# Side-chain substitutions in a minibinder against a DUF600 family protein

The target is a DUF600 family protein from Periweissella cryptocerci.

Target sequence: MLENELAPLYNELSNEVIITIPKDWTEVHYLGEVESQEKSTASIFYFKEKNGNNNFIRSNDIPDIYNVSEAEYDKHIDNMDTIIVKMYREFIDNKQAPWDQIKMSLTPDGKFNVDFIYGALQNMETRLMNL

Starting binder sequence: MVLERFKNKFGDIASIKEVKYPNVVKIFIKANAGRKAAKKIVKEIKADPEFREEYGDRAEFLVKYNGSGTYQFIQ

The two are predicted to dock like this:
């Protein structure tokens, strides 16, 4: 039941992250957060350009680096947040323990790995960069 | 104490709130400004020596600016 509801949401999230990146890439690491006390959500991802300098690029620098409209970037981030709220709701609706963070790693072959992270919140950039 | 200085400095274009968790301090900024101005506010706070001394690498910035629908991580 829960697995059936999550599968399409994984695909929606990965697609939304991928379409946000305006260049070819070799790896992507997405982190999303649902914080229930402050009723906030947030998304960020890091990626490496295929023919780049092997440094990670922060998603929030995409409008500055690639001359992509801020409105289009913000829409993609908002869509990611909407998707993870749906995932969070599915856990609650299925009486599963709610998570605080979701991590998704992508490769260009279309494979992805998803981890749900429970417990006390941790620094999101530190968690991503310890990949 | 240092965060109060920034609340005053940016008070006409942003509200700043800290929330402490066991391993992170989240700095929520609601800015009446665009993305670039909001990023500059974060950069200035992160560069301040008193802020770095008090918060170190435990601080995490979540920013809602004009045009964003939700809070976004800004680094």
């Amino acid at each position: 039941m829960l697995e059936n509801e999550l599968a399409p949401l994984y695909n929606e999230l990965s697609n939304e992250v991928i379409i946000t990146i305006p260049k070819d890439w070799t790896e992507v690491h997405y982190l999303g957060e649902v914080e229930s006390q402050e009723k906030s959500t947030a998304s960020i991802f890091y990626f490496k350009e295929k023919n780049g300098n092997n440094n990670f690029i922060r998603s929030n620098d995409i409008p500055d680096i690639y001359n992509v409209s801020e409105a289009e970037y913000d829409k993609h981030i908002d869509n990611m947040d909407t998707i993870i709220v749906k995932m969070y709701r599915e856990f609650i609706d299925n009486k599963q323990a709610p998570w605080d963070q979701i991590k998704m790693s992508l490769t260009p072959d279309g494979k992805f790995n998803v981890d749900f992270i429970y417990g006390a919140l941790q620094n999101m950039e530190t968690r991503l960069m310890n990949l | 104490m240092v965060l109060e200085r920034f609340k005053n400095k940016f008070g006409d274009i942003a509200s700043i709130k800290e929330v402490k968790y066991p391993n992170v301090v989240k700095i929520f900024i609601k800015a009446n400004a665009g993305r670039k101005a909001a990023k500059k506010i974060v950069k200035e706070i992160k560069a301040d020596p008193e802020f770095r001394e008090e918060y170190g690498d435990r601080a995490e910035f979540l920013v809602k600016y004009n045009g964003s629908g939700t809070y976004q991580f800004i680094q």

All structures and effects on binding described here are computed predictions, not measurements.

## 1. K39V

Applied to the starting design, K39V is predicted to disfavor binding. From the binder's second helix, K39 forms salt bridges with target D61 and D64 and hydrogen-bonds to the backbone of N60. Valine, short and uncharged, makes no steady contact, which suggests that this acidic patch needs a long, positive partner. K39 stays.

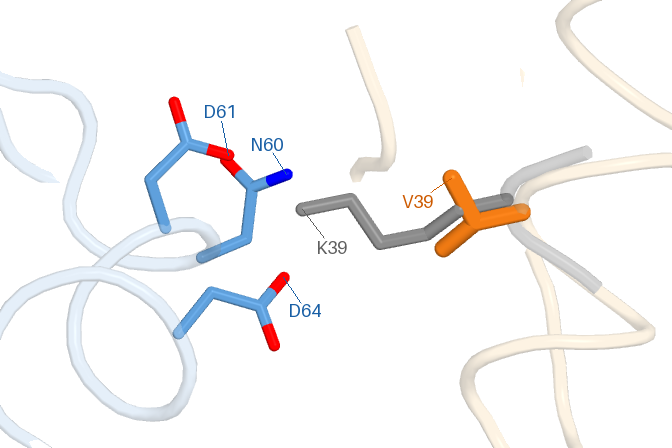
K39V beside target N60, D61 and D64, with the old side chain in gray, the new one in orange and target residues in blue. The close-ups each come from a single predicted structure, whose polar contacts are dashed; the text follows the consensus of the predictions, so the two can differ.

## 2. K26V

The K26V variant is predicted to be a far worse binder than the starting design. K26, on the binder's second strand, pairs with target E33 and rests against L121. With valine, the binder has no reliable placement on the target. The lost charge pairing is a plausible cause, and lysine is retained.

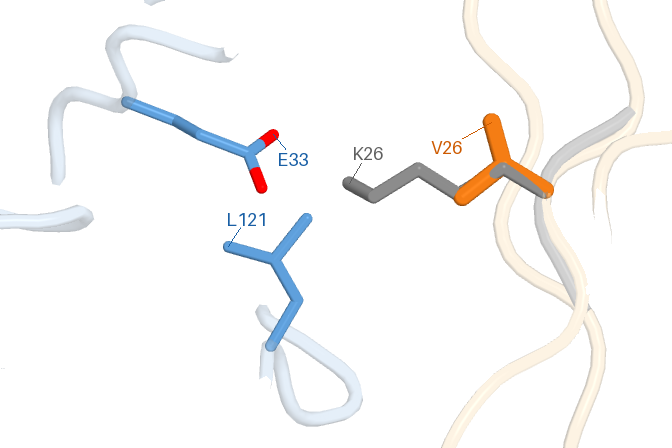
K26V overlaid on the earlier design's pose, near target E33 and L121.

## 3. F28L

The predicted effect of F28L on binding is strongly unfavorable. F28, on the same strand, lies against target E38, and the leucine variant yields no well-defined complex. A flat ring may cover the glutamate's aliphatic stem better than a branched side chain does. The substitution is dropped.

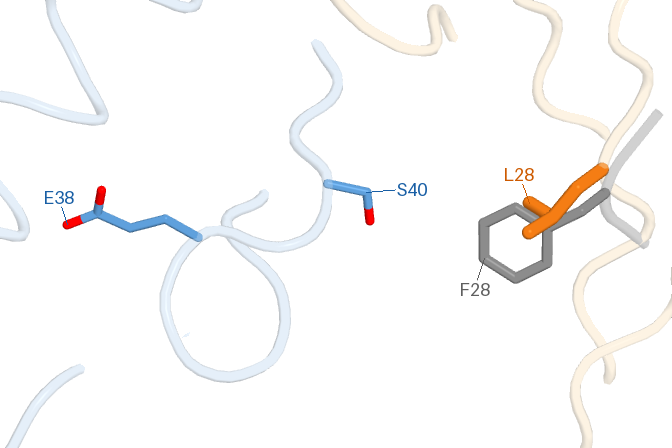
F28L near target E38 and S40.

## 4. K26I, E60V and Q72F

If the binder undergoes K26I, E60V and Q72F, its complex is expected to form far less readily. The substitutions remove side chains that pair with target E33 (K26), contact N123 and M124 (E60, third strand), and hydrogen-bond to D74 (Q72, C-terminal loop). The variant cannot be placed with confidence. Blame cannot be apportioned, although the result resembles that of K26V. None is kept.

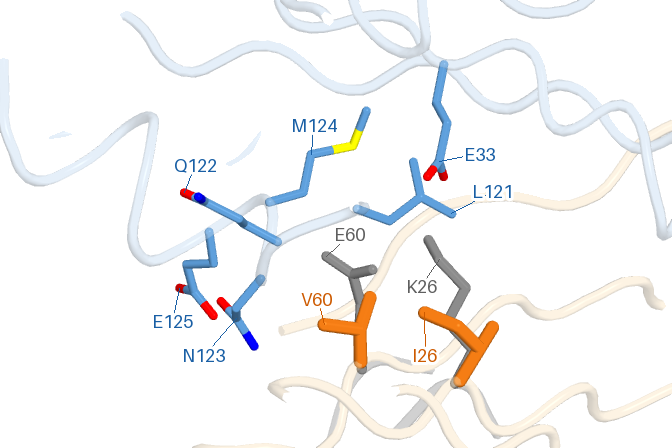
E60V and K26I overlaid on the earlier design's pose, near target E33, L121, N123 and M124.

## 5. T70S

Applied to the starting design, T70S is predicted to favor binding. In the binder's C-terminal loop, T70 hydrogen-bonds to target D81 and packs against it. Serine preserves the hydrogen bond without the packing, while binder D57 loses its backbone bond to target N123. The hydroxyl appears sufficient, but the contacts do not explain the gain. This becomes the best design so far.

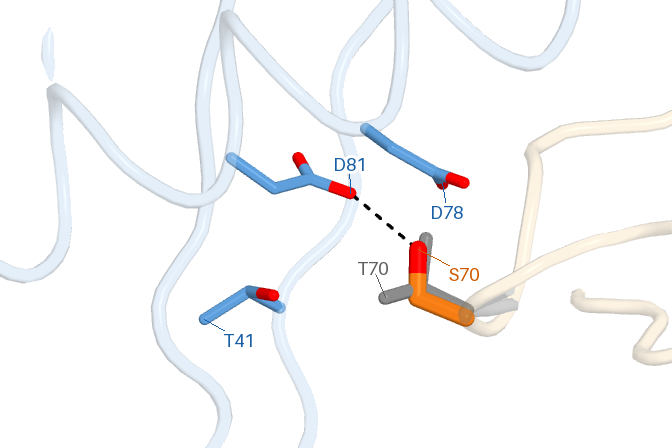
T70S near target T41, D78 and D81.

## 6. K17R

The K17R variant is modelled as a worse binder than the best design so far. K17, on the binder's first strand, both pairs with target E38 and lies along it. Arginine keeps the salt bridge but loses the packing, so fit seems to matter alongside charge. Lysine remains.

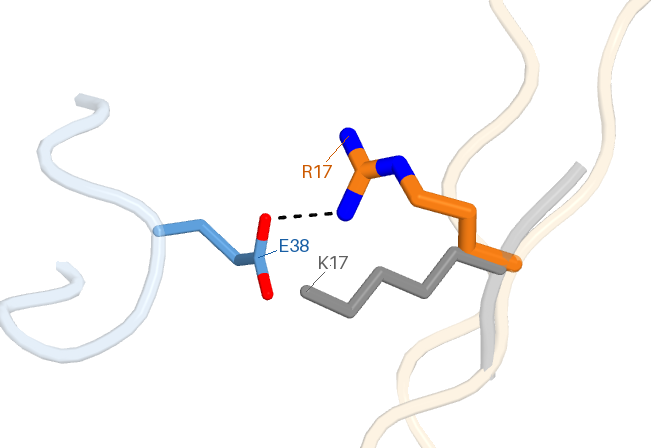
K17R beside target E38.

## 7. E60K and Y65H

Together, E60K and Y65H have a strongly unfavorable predicted effect on binding. In the best design so far, binder E60 contacts target M124 and forms a salt bridge with R127, whereas lysine merely grazes Q101. Binder Y65, in a loop, packs against and hydrogen-bonds to target D74, which the shorter histidine scarcely reaches. Either loss could be responsible, and both substitutions are discarded.

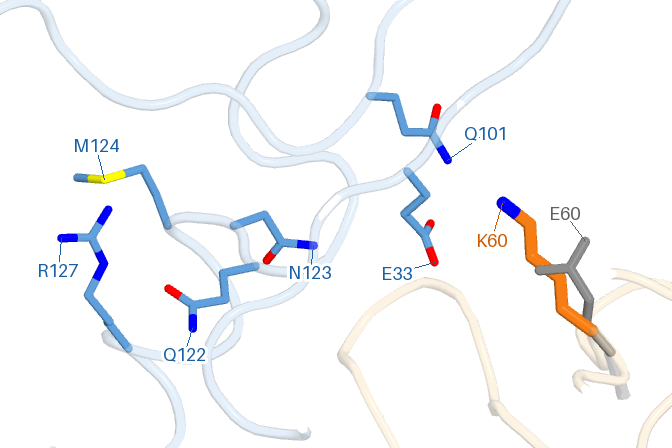
E60K near target E33, Q101, M124 and R127.

## 8. R35P, S68H and Q75V

With R35P, S68H and Q75V, the complex is expected to form far less readily. Binder R35, in the second helix, forms salt bridges with target D64 and E70, bonds to the backbone of N60 and touches P63. Proline retains only packing against E70 and may distort the helix.

At the binder's C-terminus, V75 still touches target R58 but lacks glutamine's hydrogen bond to N60. H68, in the loop, gains packing on target D74 and a bond to D78. The losses seem to outweigh this gain, though no substitution is isolated, and the set is dropped.

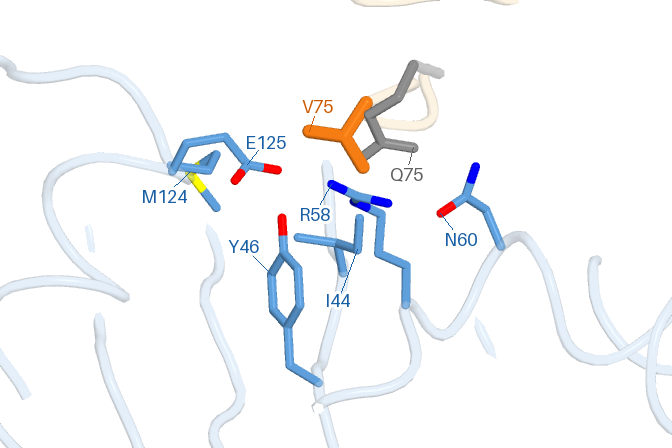
Q75V near target Y46, R58, N60, M124 and E125.

## 9. F28L and Y71W

Applied to the best design so far, F28L with Y71W is predicted to disfavor binding. Binder F28 now covers target E35 and E38, while leucine holds neither, and binder K17 and V19 also lose their packing on E38. In the loop, tryptophan touches target S40 as tyrosine does. The earlier F28L result makes leucine the likelier cause, although the penalty here is milder. Neither is kept.

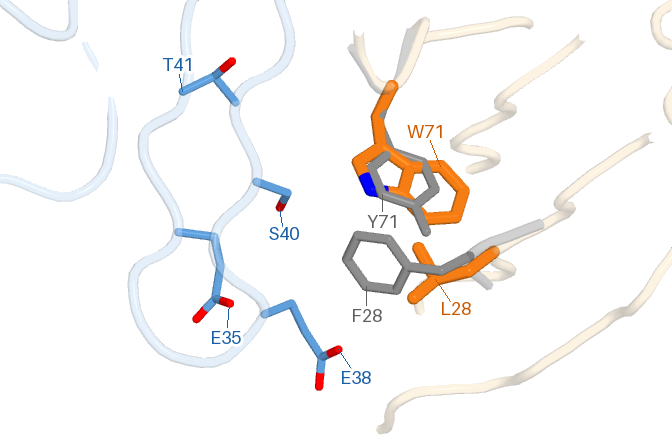
Y71W and F28L near target E35, E38, S40 and T41.

## 10. F73A

The F73A variant is predicted to bind worse than the best design so far. From the binder's C-terminal loop, F73 spreads over target E33, A42, S43, I44 and M124. Of these, alanine reaches only I44. New backbone hydrogen bonds to target N60 and N123 apparently cannot replace the ring's broad coverage, so F73 stays.

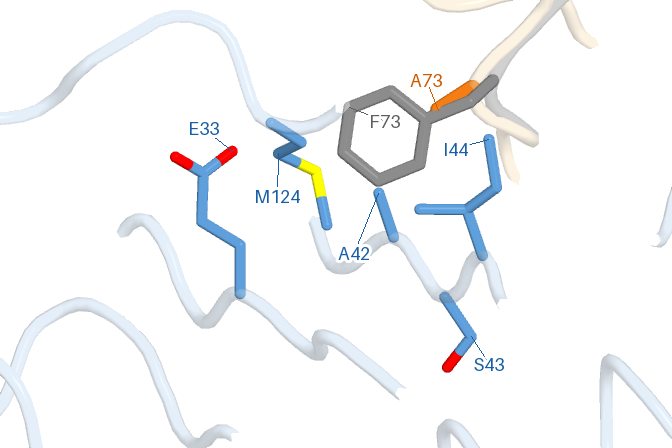
F73A near target E33, A42, S43, I44 and M124.

## 11. F28W

The computed effect of F28W is unfavorable for binding. Tryptophan touches target E38 and S40 instead of E35 and E38, and binder K17 and V19 again lose their packing on E38. Since leucine also fares worse, the site seems to require phenylalanine's particular size and shape, and F28 is retained.

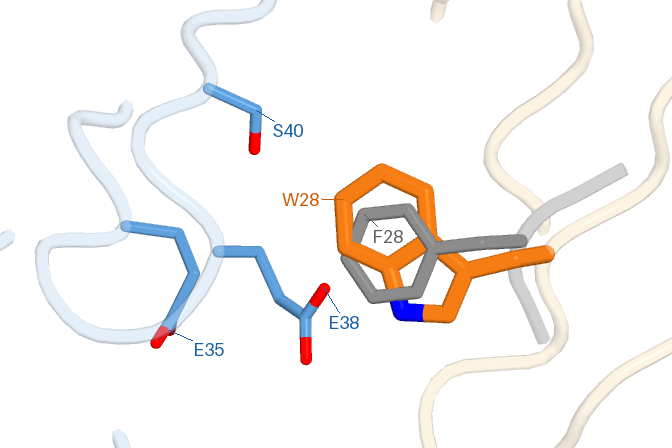
F28W near target E35, E38 and S40.

## 12. R5K and Q72R

If the binder undergoes R5K and Q72R, its complex is expected to form more readily. Position 5, in the first helix, has no steady target contact with either residue. Q72 hydrogen-bonds to target D74 and packs against I77. Arginine keeps that packing, bonds to the backbone of D74 and adds salt bridges with D74 and D78, while binder S70 gains contacts with D78 and D81. A positive charge on this acidic helix is the likely benefit, though it is not tested alone. Both substitutions are carried forward.

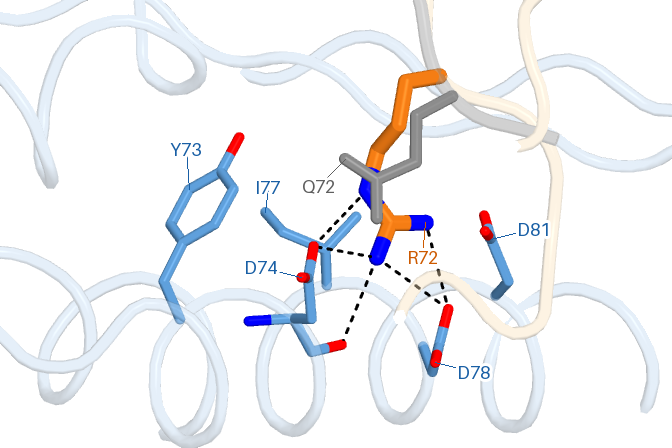
Q72R near target D74, I77, D78 and D81.

## 13. Q75I

Applied to the best design so far, Q75I is predicted to disfavor binding strongly. The binder's terminal glutamine here hydrogen-bonds to target Y46, which an isoleucine side chain cannot do, and the variant has no dependable binding position. A polar group may be needed, consistent with the earlier variant containing Q75V. Glutamine stays.

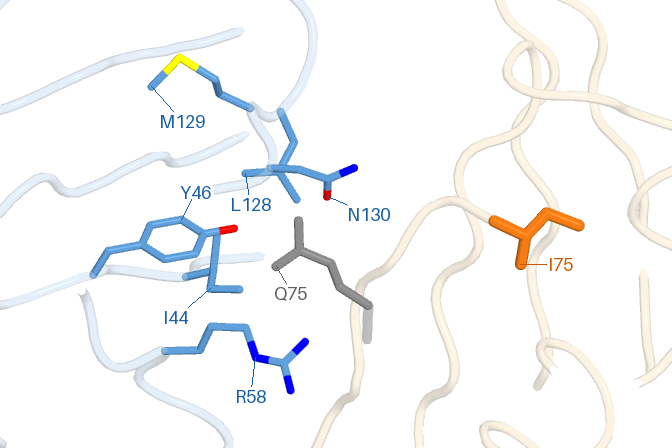
Q75I overlaid on the earlier design's pose, near target I44, Y46 and R58.

## 14. Y71P

The Y71P variant is predicted to be a better binder than the best design so far. Binder Y71 touches target S40 and forms a backbone hydrogen bond with T41. Proline keeps only the S40 contact, so the contacts do not account for the improvement. It may stiffen the loop between S70 and R72 in a useful shape. Y71P is adopted.

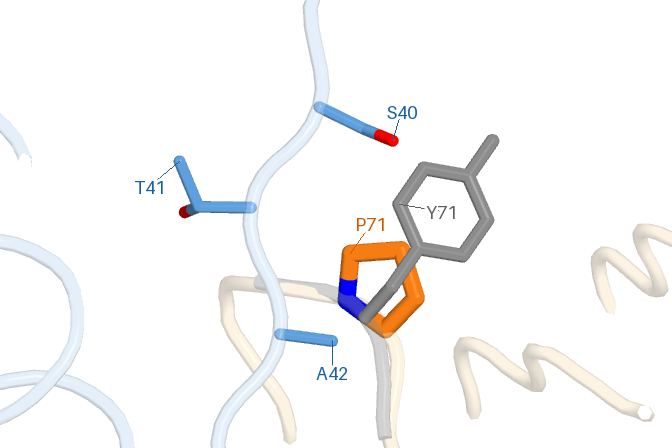
Y71P near target S40, T41 and A42.

## 15. F6L, G11P and A31L

The combined effect of F6L, G11P and A31L is predicted to be favorable for binding. These binder positions, in the first helix, a loop and the second strand respectively, make no steady target contact before or after. Elsewhere, binder Y21 gains packing on target Q122 and Q75 bonds to Y46, while R35, K39 and F73 lose some contacts. Any benefit is probably indirect, through the binder's fold, and cannot be assigned to one substitution. All three are kept.

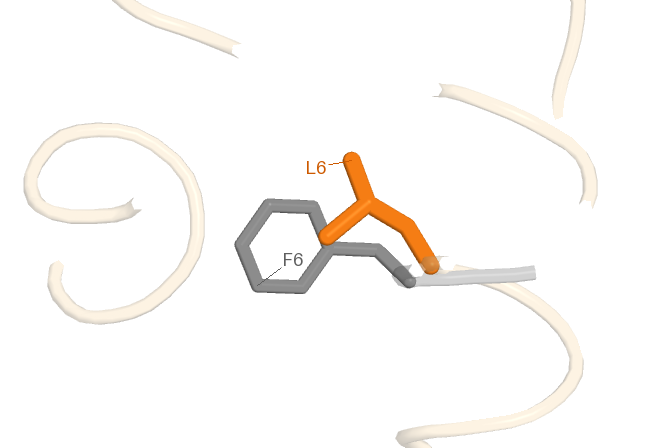
F6L, with no target residue close enough to be drawn.

## 16. R72V

With R72V, the complex is expected to form far less readily. Valine gives up arginine's salt bridges with target D74 and D78 and only brushes S43 and I77. Binder S70 also loses its hydrogen bonds to D78. This supports the inference that a long, positive side chain anchors the loop, and R72 is retained.

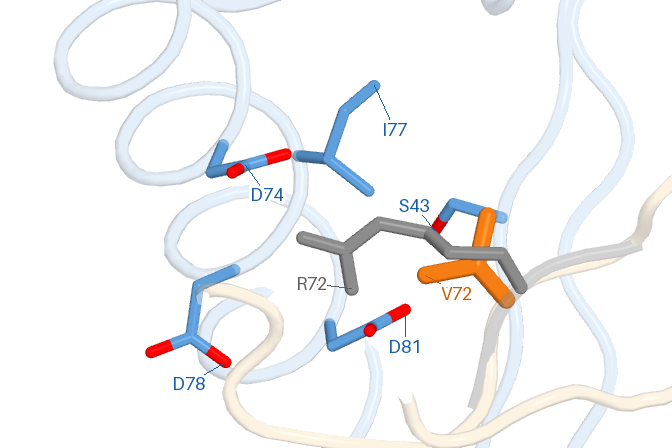
R72V near target S43, D74, I77 and D78.

## What the predictions favor

The best design overall is variant 15, which carries R5K, F6L, G11P, A31L, T70S, Y71P and Q72R and is predicted to bind far better than the starting design.

Final binder sequence: MVLEKLKNKFPDIASIKEVKYPNVVKIFIKLNAGRKAAKKIVKEIKADPEFREEYGDRAEFLVKYNGSGSPRFIQ

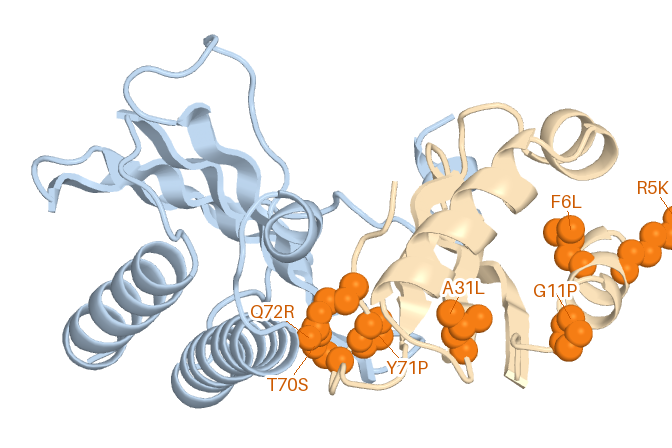
The final complex, with the target in pale blue, the binder in pale orange and side chains that differ from the start as orange spheres.

The predictions favor long, positive side chains facing the target's acidic surface. Binder K17 pairs with target E38, K26 with E33, R35 with D64 and E70, K39 with D61 and D64, and R72 with D74 and D78. Shape also counts: lysine is preferred to arginine at binder position 17, and phenylalanine is favored at 28, over target E35 and E38, and at 73, over E33 and A42 to I44.

The binder's C-terminal loop does best with serine at 70 for target D78 and D81, proline at 71 beside S40, and glutamine at 75 for Y46. Binder Y21 and Y65 add hydrogen bonds and packing at target E35 and D74, respectively, although neither is tested alone.

The predictions argue against hydrophobic replacements at binder positions 26, 39, 72 and 75, against resizing F28 and against shrinking F73. They also caution against adding positive charge indiscriminately, since the variant combining E60K with Y65H fares far worse.